# Reshaping a nanobody interface on a molybdopterin synthase sulfur carrier subunit

The nanobody covers a surface where hydrophobic strand residues meet glutamate-bearing loops, a helix and the C-terminal tail of its target, the molybdopterin synthase sulfur carrier subunit from Bacillota. All structures and all changes in binding described here come from computation, not from measurement.

Target sequence: MINVLFFAAIREEAGVEQVTVDKQDITVKELKEYVQETYKLSSLKQTMTAVNEEFVTDEETIGTGDTVAFIPPVSGG

Starting nanobody: QVQLVESGGGLVQAGASLRLSCAASGSTFNGILPIYGWYRQAPGKQRELVAAINIGTDSTNYADSVKGRFTISRDRAKNMVYLQMNSLKPEDTAVYYCNFRRYSLSDEYDSWGQGTQVTVSS

Structure prediction before any mutation:
Amino acid sequence: MINVLFFAAIREEAGVEQVTVDKQDITVKELKEYVQETYKLSSLKQTMTAVNEEFVTDEETIGTGDTVAFIPPVSGG
Amino acid sequence: QVQLVESGGGLVQAGASLRLSCAASGSTFNGILPIYGWYRQAPGKQRELVAAINIGTDSTNYADSVKGRFTISRDRAKNMVYLQMNSLKPEDTAVYYCNFRRYSLSDEYDSWGQGTQVTVSS
């Protein structure tokens, strides 16, 4: 199980702050594609991603028990 | 509440370096993902992320346009965040803003500085 945290505009789009994803050994890119489709989100291409609070690239592999945060850049008004 | 003051901006020639500083003061952070960011806004453009640092882990993130030229860092003892800008280009001309953002599952907090102007002439 992978824990996924949604923040800011992404949280608003998803309607939920946190979900669990029953997958393992997938890349960040694959997880982005999965959650975009599953929760009907706008593109996560421009978001920062943290795995266990460490910024990572789309090529990083995510394992069971990891916590993934998708962090949109702050939009100034 | 965190208060932020930027300094270090100025007018420089293309190829020069500048170091921006962001002095933070105020309450202790509490939450997850305590992130300082440098953003910039050129006239008529949207504000864009330049660099970010998670001060809990010192993990960093950079916009592609500045990767390899800019470095974000921090000094915990002085409560300072820095942006070292090398090999400056005219397209780096903008007002640079320091931002602090802290997250919780139900809420987020952010604070902005007033900005510091960086102008790079050819």
């Amino acid at each position: 199980m992978i824990n996924v945290l949604f923040f800011a505009a992404i949280r608003e789009e998803a309607g939920v702050e946190q979900v669990t994803v029953d997958k393992q050994d997938i890349t960040v890119k694959e997880l982005k594609e999965y959650v975009q489709e599953t929760y009907k989100l706008s593109s996560l291409k421009q978001t920062m991603t943290a795995v266990n609070e460490e910024f990572v690239t789309d090529e990083e592999t995510i394992g069971t028990g990891d916590t993934v945060a998708f962090i949109p850049p702050v939009s100034g008004g | 509440q965190v208060q932020l003051v930027e300094s270090g901006g100025g007018l420089v020639q293309a190829g020069a370096s500048l170091r921006l500083s962001c002095a933070a003061s105020g309450s202790t952070f509490n939450g997850i993902l305590p992130i300082y960011g440098w953003y910039r806004q050129a006239p008529g453009k949207q504000r864009e992320l330049v660099a970010a640092i998670n001060i809990g882990t010192d993990s960093t993130n950079y916009a592609d346009s500045v990767k390899g030229r800019f470095t974000i860092s921090r000094d915990r003892a002085k409560n300072m965040v820095y942006l070292q800008m090398n090999s400056l280009k005219p397209e780096d001309t903008a007002v640079y803003y320091c931002n602090f953002r802290r997250y919780s599952l139900s809420d987020e907090y952010d604070s902005w500085g007033q900005g510091t102007q960086v102008t790079v002439s050819s």

Residues are numbered sequentially along each chain, without an antibody numbering scheme. At the outset, CDR1 and CDR3 meet the target's Phe7 and Ile71, and CDR2 lies along its Glu53–Phe55 loop. CDR3 also reaches target Arg11, while framework residues contact target Met48 and Val74. Each design modifies the running best, initially the starting nanobody.

## 1. S106V

With S106V applied, predicted binding to the target is maintained. Ser106 in CDR3 only grazes target Arg11, and valine does the same. The added hydrophobic surface apparently finds little to cover, and serine stays.

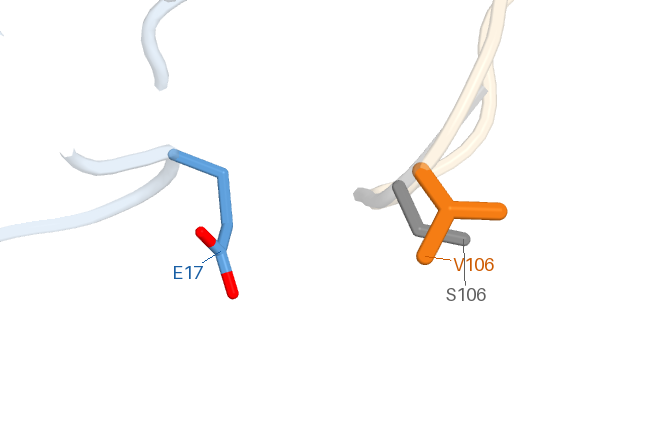
S106V is shown with target Glu17, with the old side chain in gray, the new one in orange and target residues in blue. Here and below, any dashes link polar atoms that lie close in one sampled model; the text follows the consensus of the predictions, so the two can differ.

## 2. Y103L

Predicted binding after Y103L is on par with that of the running best. Tyrosine and leucine at this CDR3 position both rest against target Phe7 and Ile71, so this hydrophobic contact seems to need neither the ring nor its hydroxyl. The change is not adopted.

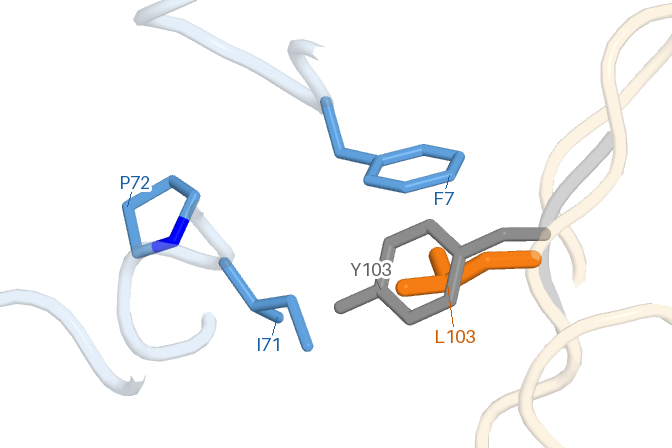
Y103L is shown with target Phe7, Ile71 and Pro72.

## 3. I32V+D107Y

The computed effect of I32V+D107Y on binding is negative. Before the changes, Ile32 in CDR1 lies against target Phe7, and Asp107 in CDR3 brushes target Arg11. The variant cannot be placed reliably on the target, so neither the shorter side chain nor the new ring can be singled out. Both are dropped.

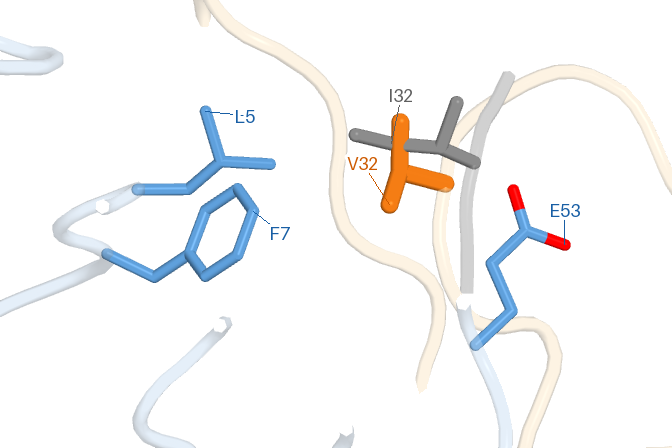
I32V is shown with target Leu5, Phe7 and Glu53.

## 4. N54L+G56R+R101Q+D107S

Carrying N54L+G56R+R101Q+D107S, the binder is predicted to bind better than the running best. In CDR2, Leu54 trades asparagine's hydrogen bond to the target Glu53 backbone for packing along Glu53, Glu54 and Phe55. Arg56 forms a salt bridge with target Glu53, where glycine had no lasting contact.

In CDR3, Gln101 keeps the contact with target Val74, and Ser107 gives up a marginal one with Arg11. Binder Ile35 loses target Phe55. Nonpolar cover and a complementary charge plausibly suit this aromatic, acidic loop, although no change is isolated. All four enter the running best.

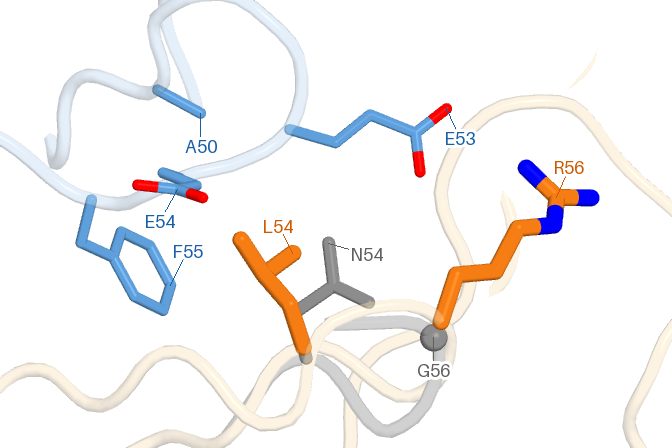
N54L and G56R are shown with target Ala50, Glu53, Glu54 and Phe55.

## 5. L33F+S59G+S106W+E108L

Carrying L33F+S59G+S106W+E108L, the nanobody is expected to be a weaker binder than the running best, and its pose shifts. In CDR1, Phe33 leaves leucine's target partners Phe7 and Ile71 for a patch that includes Leu5, Ala50, Glu53 and Ala69. Gly59 in CDR2 loses serine's hydrogen bond to the target Phe55 backbone. In CDR3, Trp106 reaches target Gln18, and Leu108 touches Phe7 and Arg11 but cannot keep glutamate's salt bridge.

Framework Tyr39 also releases target Val74, while new contacts form with Ser75. The gains seem not to repay the lost anchors, and the set is discarded.

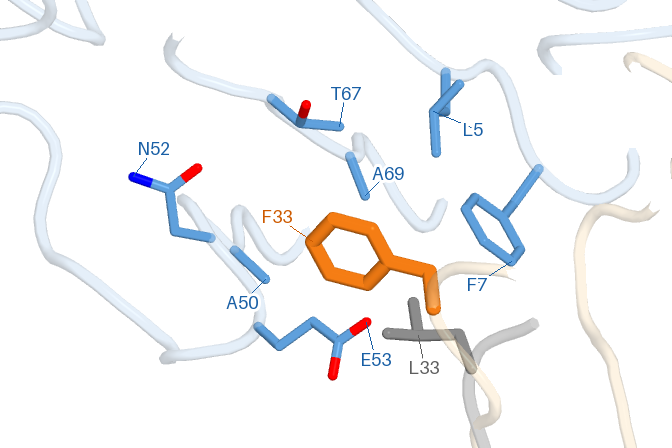
L33F is shown with target Leu5, Phe7, Ala50, Asn52, Glu53, Thr67 and Ala69.

## 6. L54N+N61D

With L54N+N61D, predicted binding suffers greatly, and no dependable pose emerges. The changes remove Leu54 from the target's Glu53–Phe55 loop and put a charge where CDR2 Asn61 meets target Met48 and Phe55. The starting design has a defined pose with Asn54, which casts suspicion on the aspartate, but the backgrounds differ. Neither change is kept.

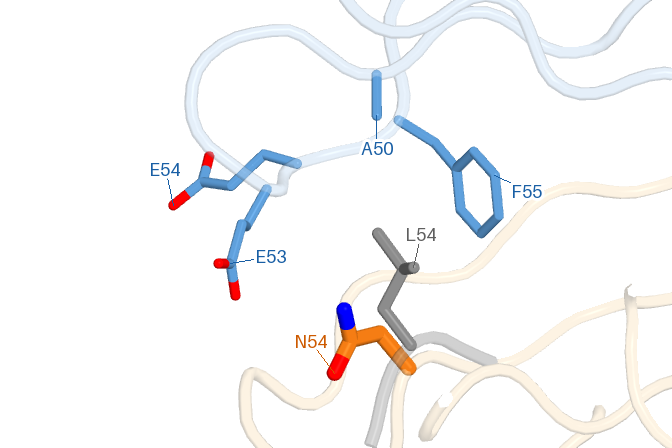
L54N is shown with target Ala50, Glu53, Glu54 and Phe55, with the variant laid onto the earlier design's pose.

## 7. S59D+Y103W

With S59D+Y103W applied, binding is predicted to be reduced. Ser59 had touched target Glu54 and bonded to the Phe55 backbone, while Tyr103 had covered target Phe7 and Ile71. Aspartate could be repelled by Glu54, and tryptophan could crowd the hydrophobic patch, but the variant's placement is too uncertain to tell. The running best stands.

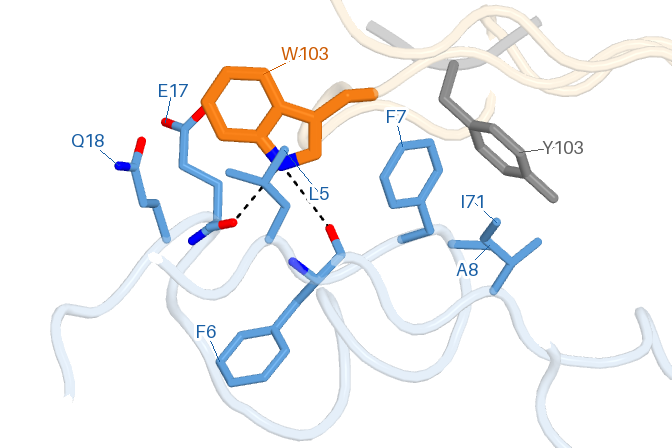
Y103W is shown with target Leu5, Phe6, Phe7, Ala8, Glu17, Gln18 and Ile71.

## 8. L54R+N61I

Computed binding after L54R+N61I is far worse than that of the running best. Both original side chains contact target Phe55, with Leu54 also along Glu53 and Glu54, and Asn61 against Met48. Arginine near glutamates and isoleucine near a hydrophobic patch look compatible, yet no credible pose results. Shape may matter more here than chemical class, and the pair is set aside.

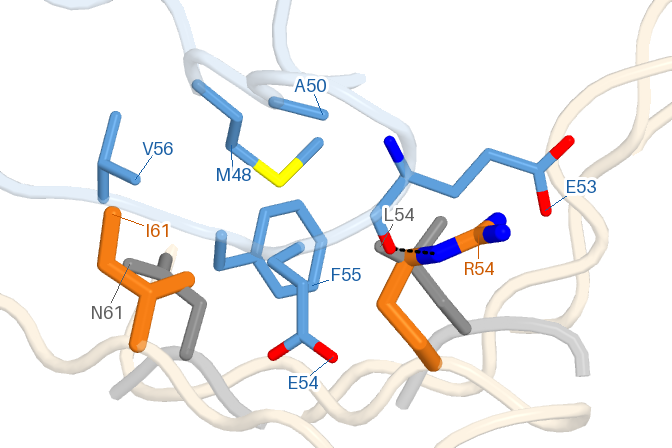
L54R and N61I are shown with target Met48, Ala50, Glu53, Glu54, Phe55 and Val56.

## 9. Y103L

The predicted effect of Y103L on binding is positive in this background. Leucine again keeps tyrosine's contacts with target Phe7 and Ile71, so the contacts do not explain the gain. The same change was neutral in design 2, which suggests that its value depends on the changes adopted in design 4. Leu103 joins the running best.

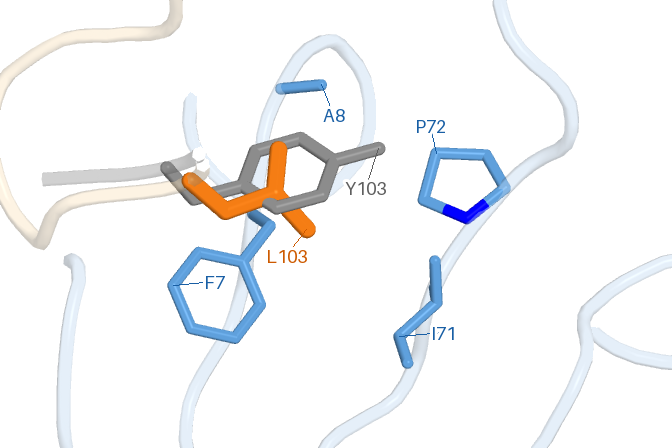
Y103L is shown with target Phe7, Ala8, Ile71 and Pro72.

## 10. L54F

Carrying L54F, the binder is impaired in predicted binding relative to the running best. The ring keeps target Glu53 and Phe55 and reaches Ala50, but loses Glu54. Binder Leu33 gains target Glu53, yet it and Ile35 both lose Ile71, and Tyr39 loses its hydrogen bond to the Val74 backbone. The larger side chain appears to unsettle the wider interface, so leucine stays.

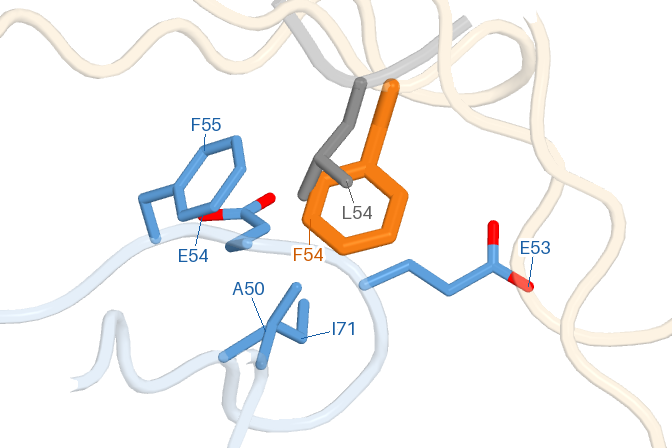
L54F is shown with target Ala50, Glu53, Glu54, Phe55 and Ile71.

## 11. E108D

Carrying E108D, the nanobody is predicted to bind about as well as the running best. The shorter acid retains the salt bridge with target Arg11 and the contact with Ala8, losing only a hydrogen bond to the Ala8 backbone. Charge seems to count for more than length at this CDR3 position. Glutamate is retained.

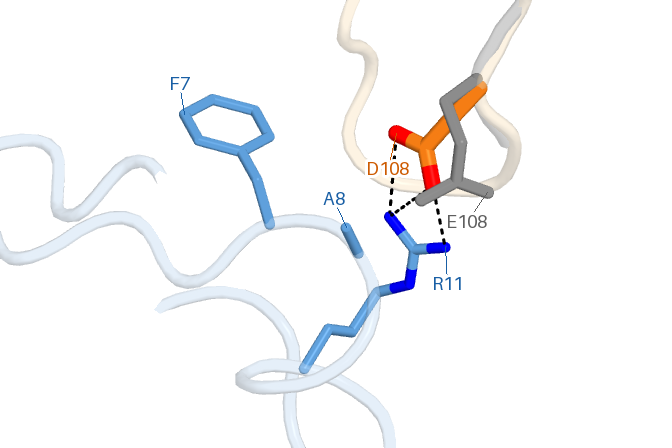
E108D is shown with target Phe7, Ala8 and Arg11.

## 12. A52G+L54W+L103I+S106T

With A52G+L54W+L103I+S106T, computed binding suffers severely, and the pose is unresolved. Glycine removes the CDR2 methyl group that met target Met48 and Phe55, and tryptophan adds bulk at the Glu53–Phe55 loop. Isoleucine alters the branching against target Phe7 and Ile71, while threonine replaces a serine that only skimmed Arg11. Crowding at binder position 54 would agree with design 10, but the cause is not isolated. None is carried forward.

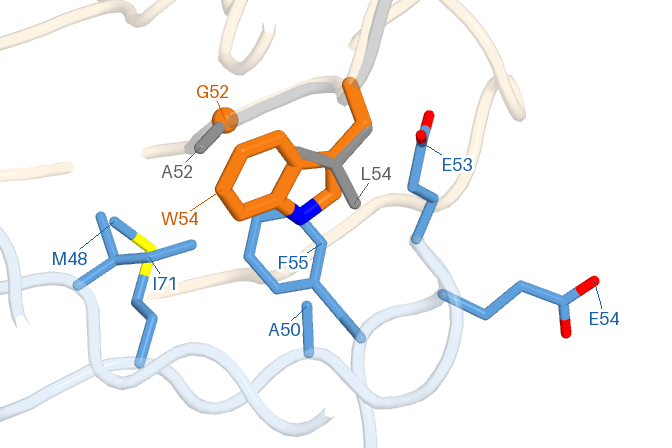
L54W and A52G are shown with target Met48, Ala50, Glu53, Glu54, Phe55 and Ile71, with the variant laid onto the earlier design's pose.

## 13. L103T+E108Q

With L103T+E108Q applied, predicted binding is sharply reduced. The smaller, polar Thr103 still touches target Phe7 but no longer reaches Ile71. Gln108 stays against target Ala8 but loses both the backbone hydrogen bond and the Arg11 salt bridge. Design 11 tolerated losing that hydrogen bond, so the missing charge, the reduced packing or both are likelier causes. The pair is rejected.

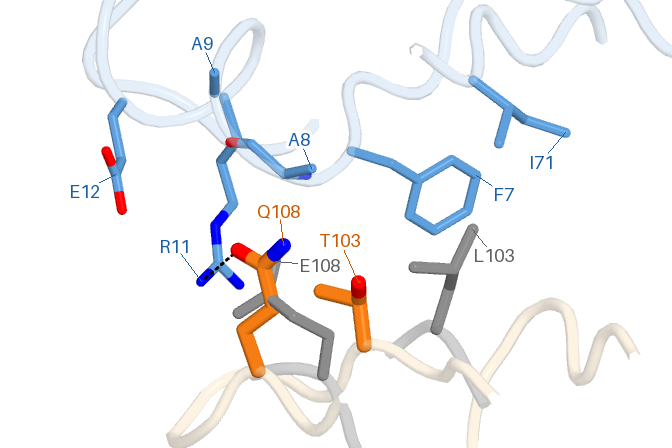
E108Q and L103T are shown with target Phe7, Ala8, Ala9, Arg11, Glu12 and Ile71.

## 14. I32V

Expected binding after I32V matches that of the running best. Ile32 here makes only glancing contact with target Leu5, Phe7 and Glu53, whereas valine settles against Phe7. This points toward D107Y as the problem in design 3, though that background was different. Valine is not adopted.

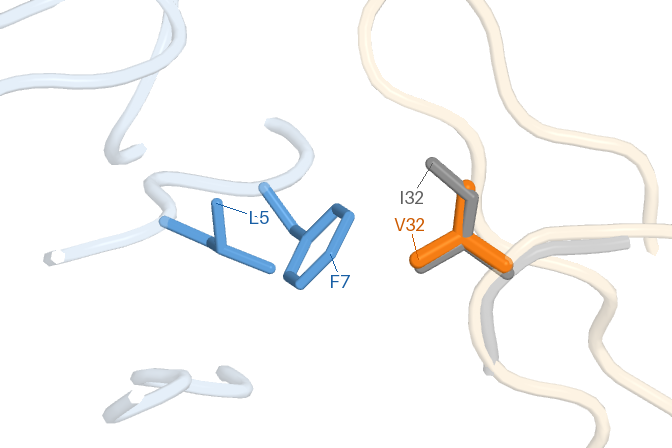
I32V is shown with target Leu5 and Phe7.

## 15. S104D+D110H

The computed effect of S104D+D110H on binding is positive. In CDR3, Ser104 had lightly touched target Phe7 and Arg11, and Asp104 now hydrogen-bonds to Arg11 through its own backbone. His110 lies against target Val74, which aspartate only grazed. Binder Glu108 loses its hydrogen bond to the target Ala8 backbone.

An acid near the arginine and a ring against the valine could each help, and their shares are unknown. Both pass into the running best.

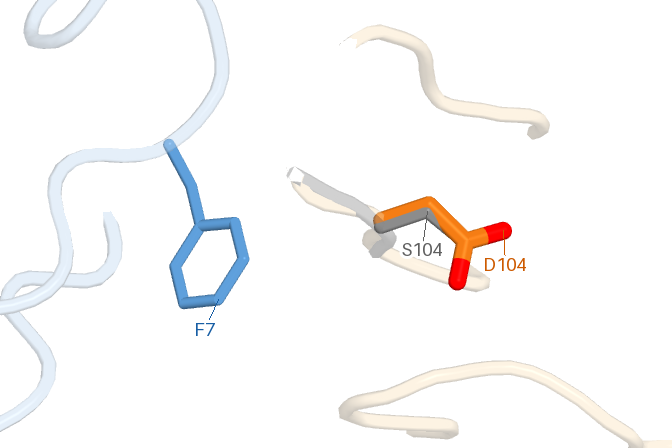
S104D is shown with target Phe7.

## 16. L54F+L105M

Carrying L54F+L105M, the binder is heavily impaired in predicted binding relative to the running best. Phe54 again gains target Ala50 and loses Glu54, this time also touching Ile71, while binder Ala52 loses target Met48. Met105 in CDR3 keeps leucine's backbone bond to target Arg11 and its contact with Glu17, and adds Leu5 and Gln18. Binder Glu108 regains its bond to target Ala8.

The added contacts bring no net benefit. Design 10 makes phenylalanine a suspect, but methionine's role is unresolved, and both are dropped.

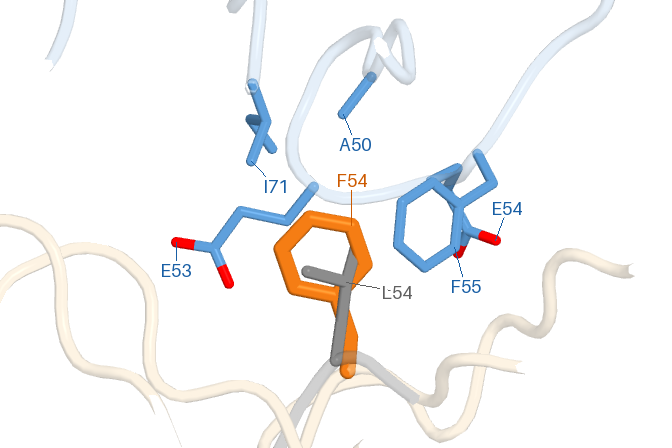
L54F is shown with target Ala50, Glu53, Glu54, Phe55 and Ile71.

## 17. I32M+I35L

Carrying I32M+I35L, the nanobody is predicted to be a stronger binder than the running best. Met32 keeps isoleucine's contact with target Phe7 and extends to Leu5. Leu35, also in CDR1, exchanges packing against target Ile71 for light contact with Met48 and Ile71. The reach of methionine across the hydrophobic strand is a plausible benefit, though it is not tested alone. This becomes the running best.

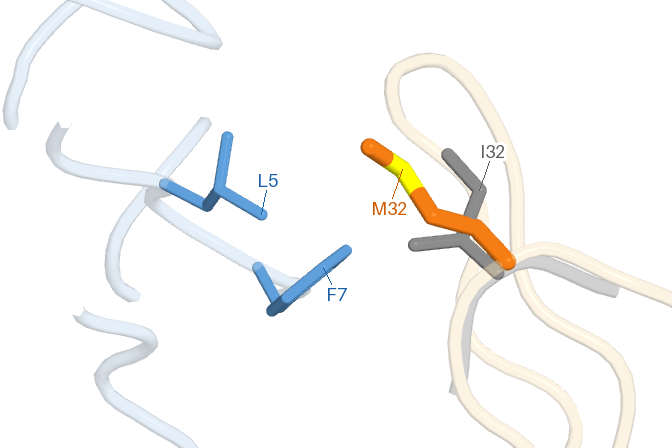
I32M is shown with target Leu5 and Phe7.

## 18. S59N

With S59N, predicted binding suffers markedly. Asparagine still touches target Glu54 and bonds to the Phe55 backbone, but it loses serine's hydrogen bond to Glu54. The small hydroxyl seems to fit this loop in a way the larger amide cannot, consistent with the poorer designs containing glycine or aspartate here. Serine stays.

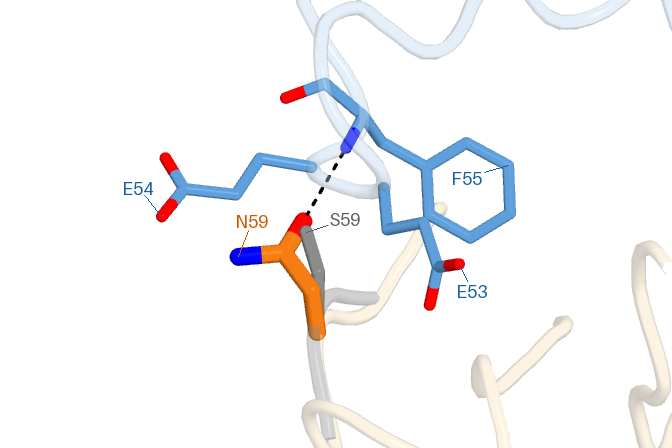
S59N is shown with target Glu53, Glu54 and Phe55.

## What the target favors

Design 17 is the overall best, with a confidently modelled interface and far better predicted binding than the start. It carries I32M+I35L+N54L+G56R+R101Q+Y103L+S104D+D107S+D110H.

Final nanobody: QVQLVESGGGLVQAGASLRLSCAASGSTFNGMLPLYGWYRQAPGKQRELVAAILIRTDSTNYADSVKGRFTISRDRAKNMVYLQMNSLKPEDTAVYYCNFQRLDLSSEYHSWGQGTQVTVSS

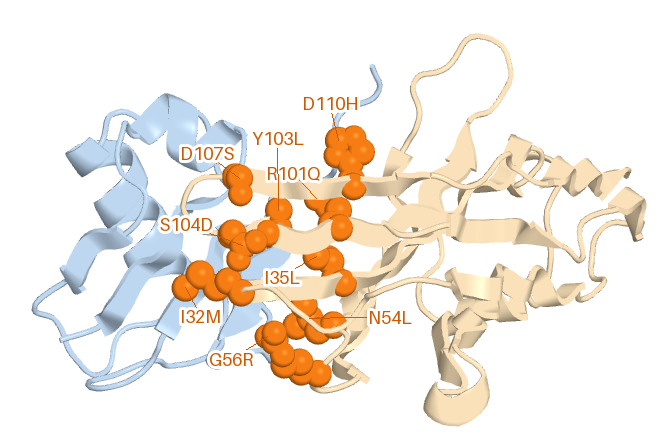
The whole final complex is shown with the target in pale blue, the binder in pale orange and the side chains that differ from the start as orange spheres.

On the target's Leu5, Phe7 and Ile71 patch, the predictions favor medium-sized hydrophobic side chains, supplied by binder Met32, Leu33 and Leu103. Along the target's Glu53–Phe55 loop, they favor leucine at binder position 54 and serine at 59, the choices best supported by single changes. Binder Arg56 pairs with target Glu53, while Ala52 and Asn61 cover target Met48 and Phe55.

At target Arg11, the favored partner is an acid of either length at binder position 108, with backbone hydrogen bonding from the nearby CDR3 loop. Target Val74 is enclosed by binder Tyr39, Gln101, His110 and Trp112, with Tyr39 also bonding to its backbone.

The predictions argue against a bulky aromatic at binder position 54 and against replacing Ser59. Less certainly, because the changes came in groups, they disfavor altering Asn61, placing a small polar residue at 103 and neutralizing 108. They also give little reason to add contacts when these come at the expense of the existing anchors.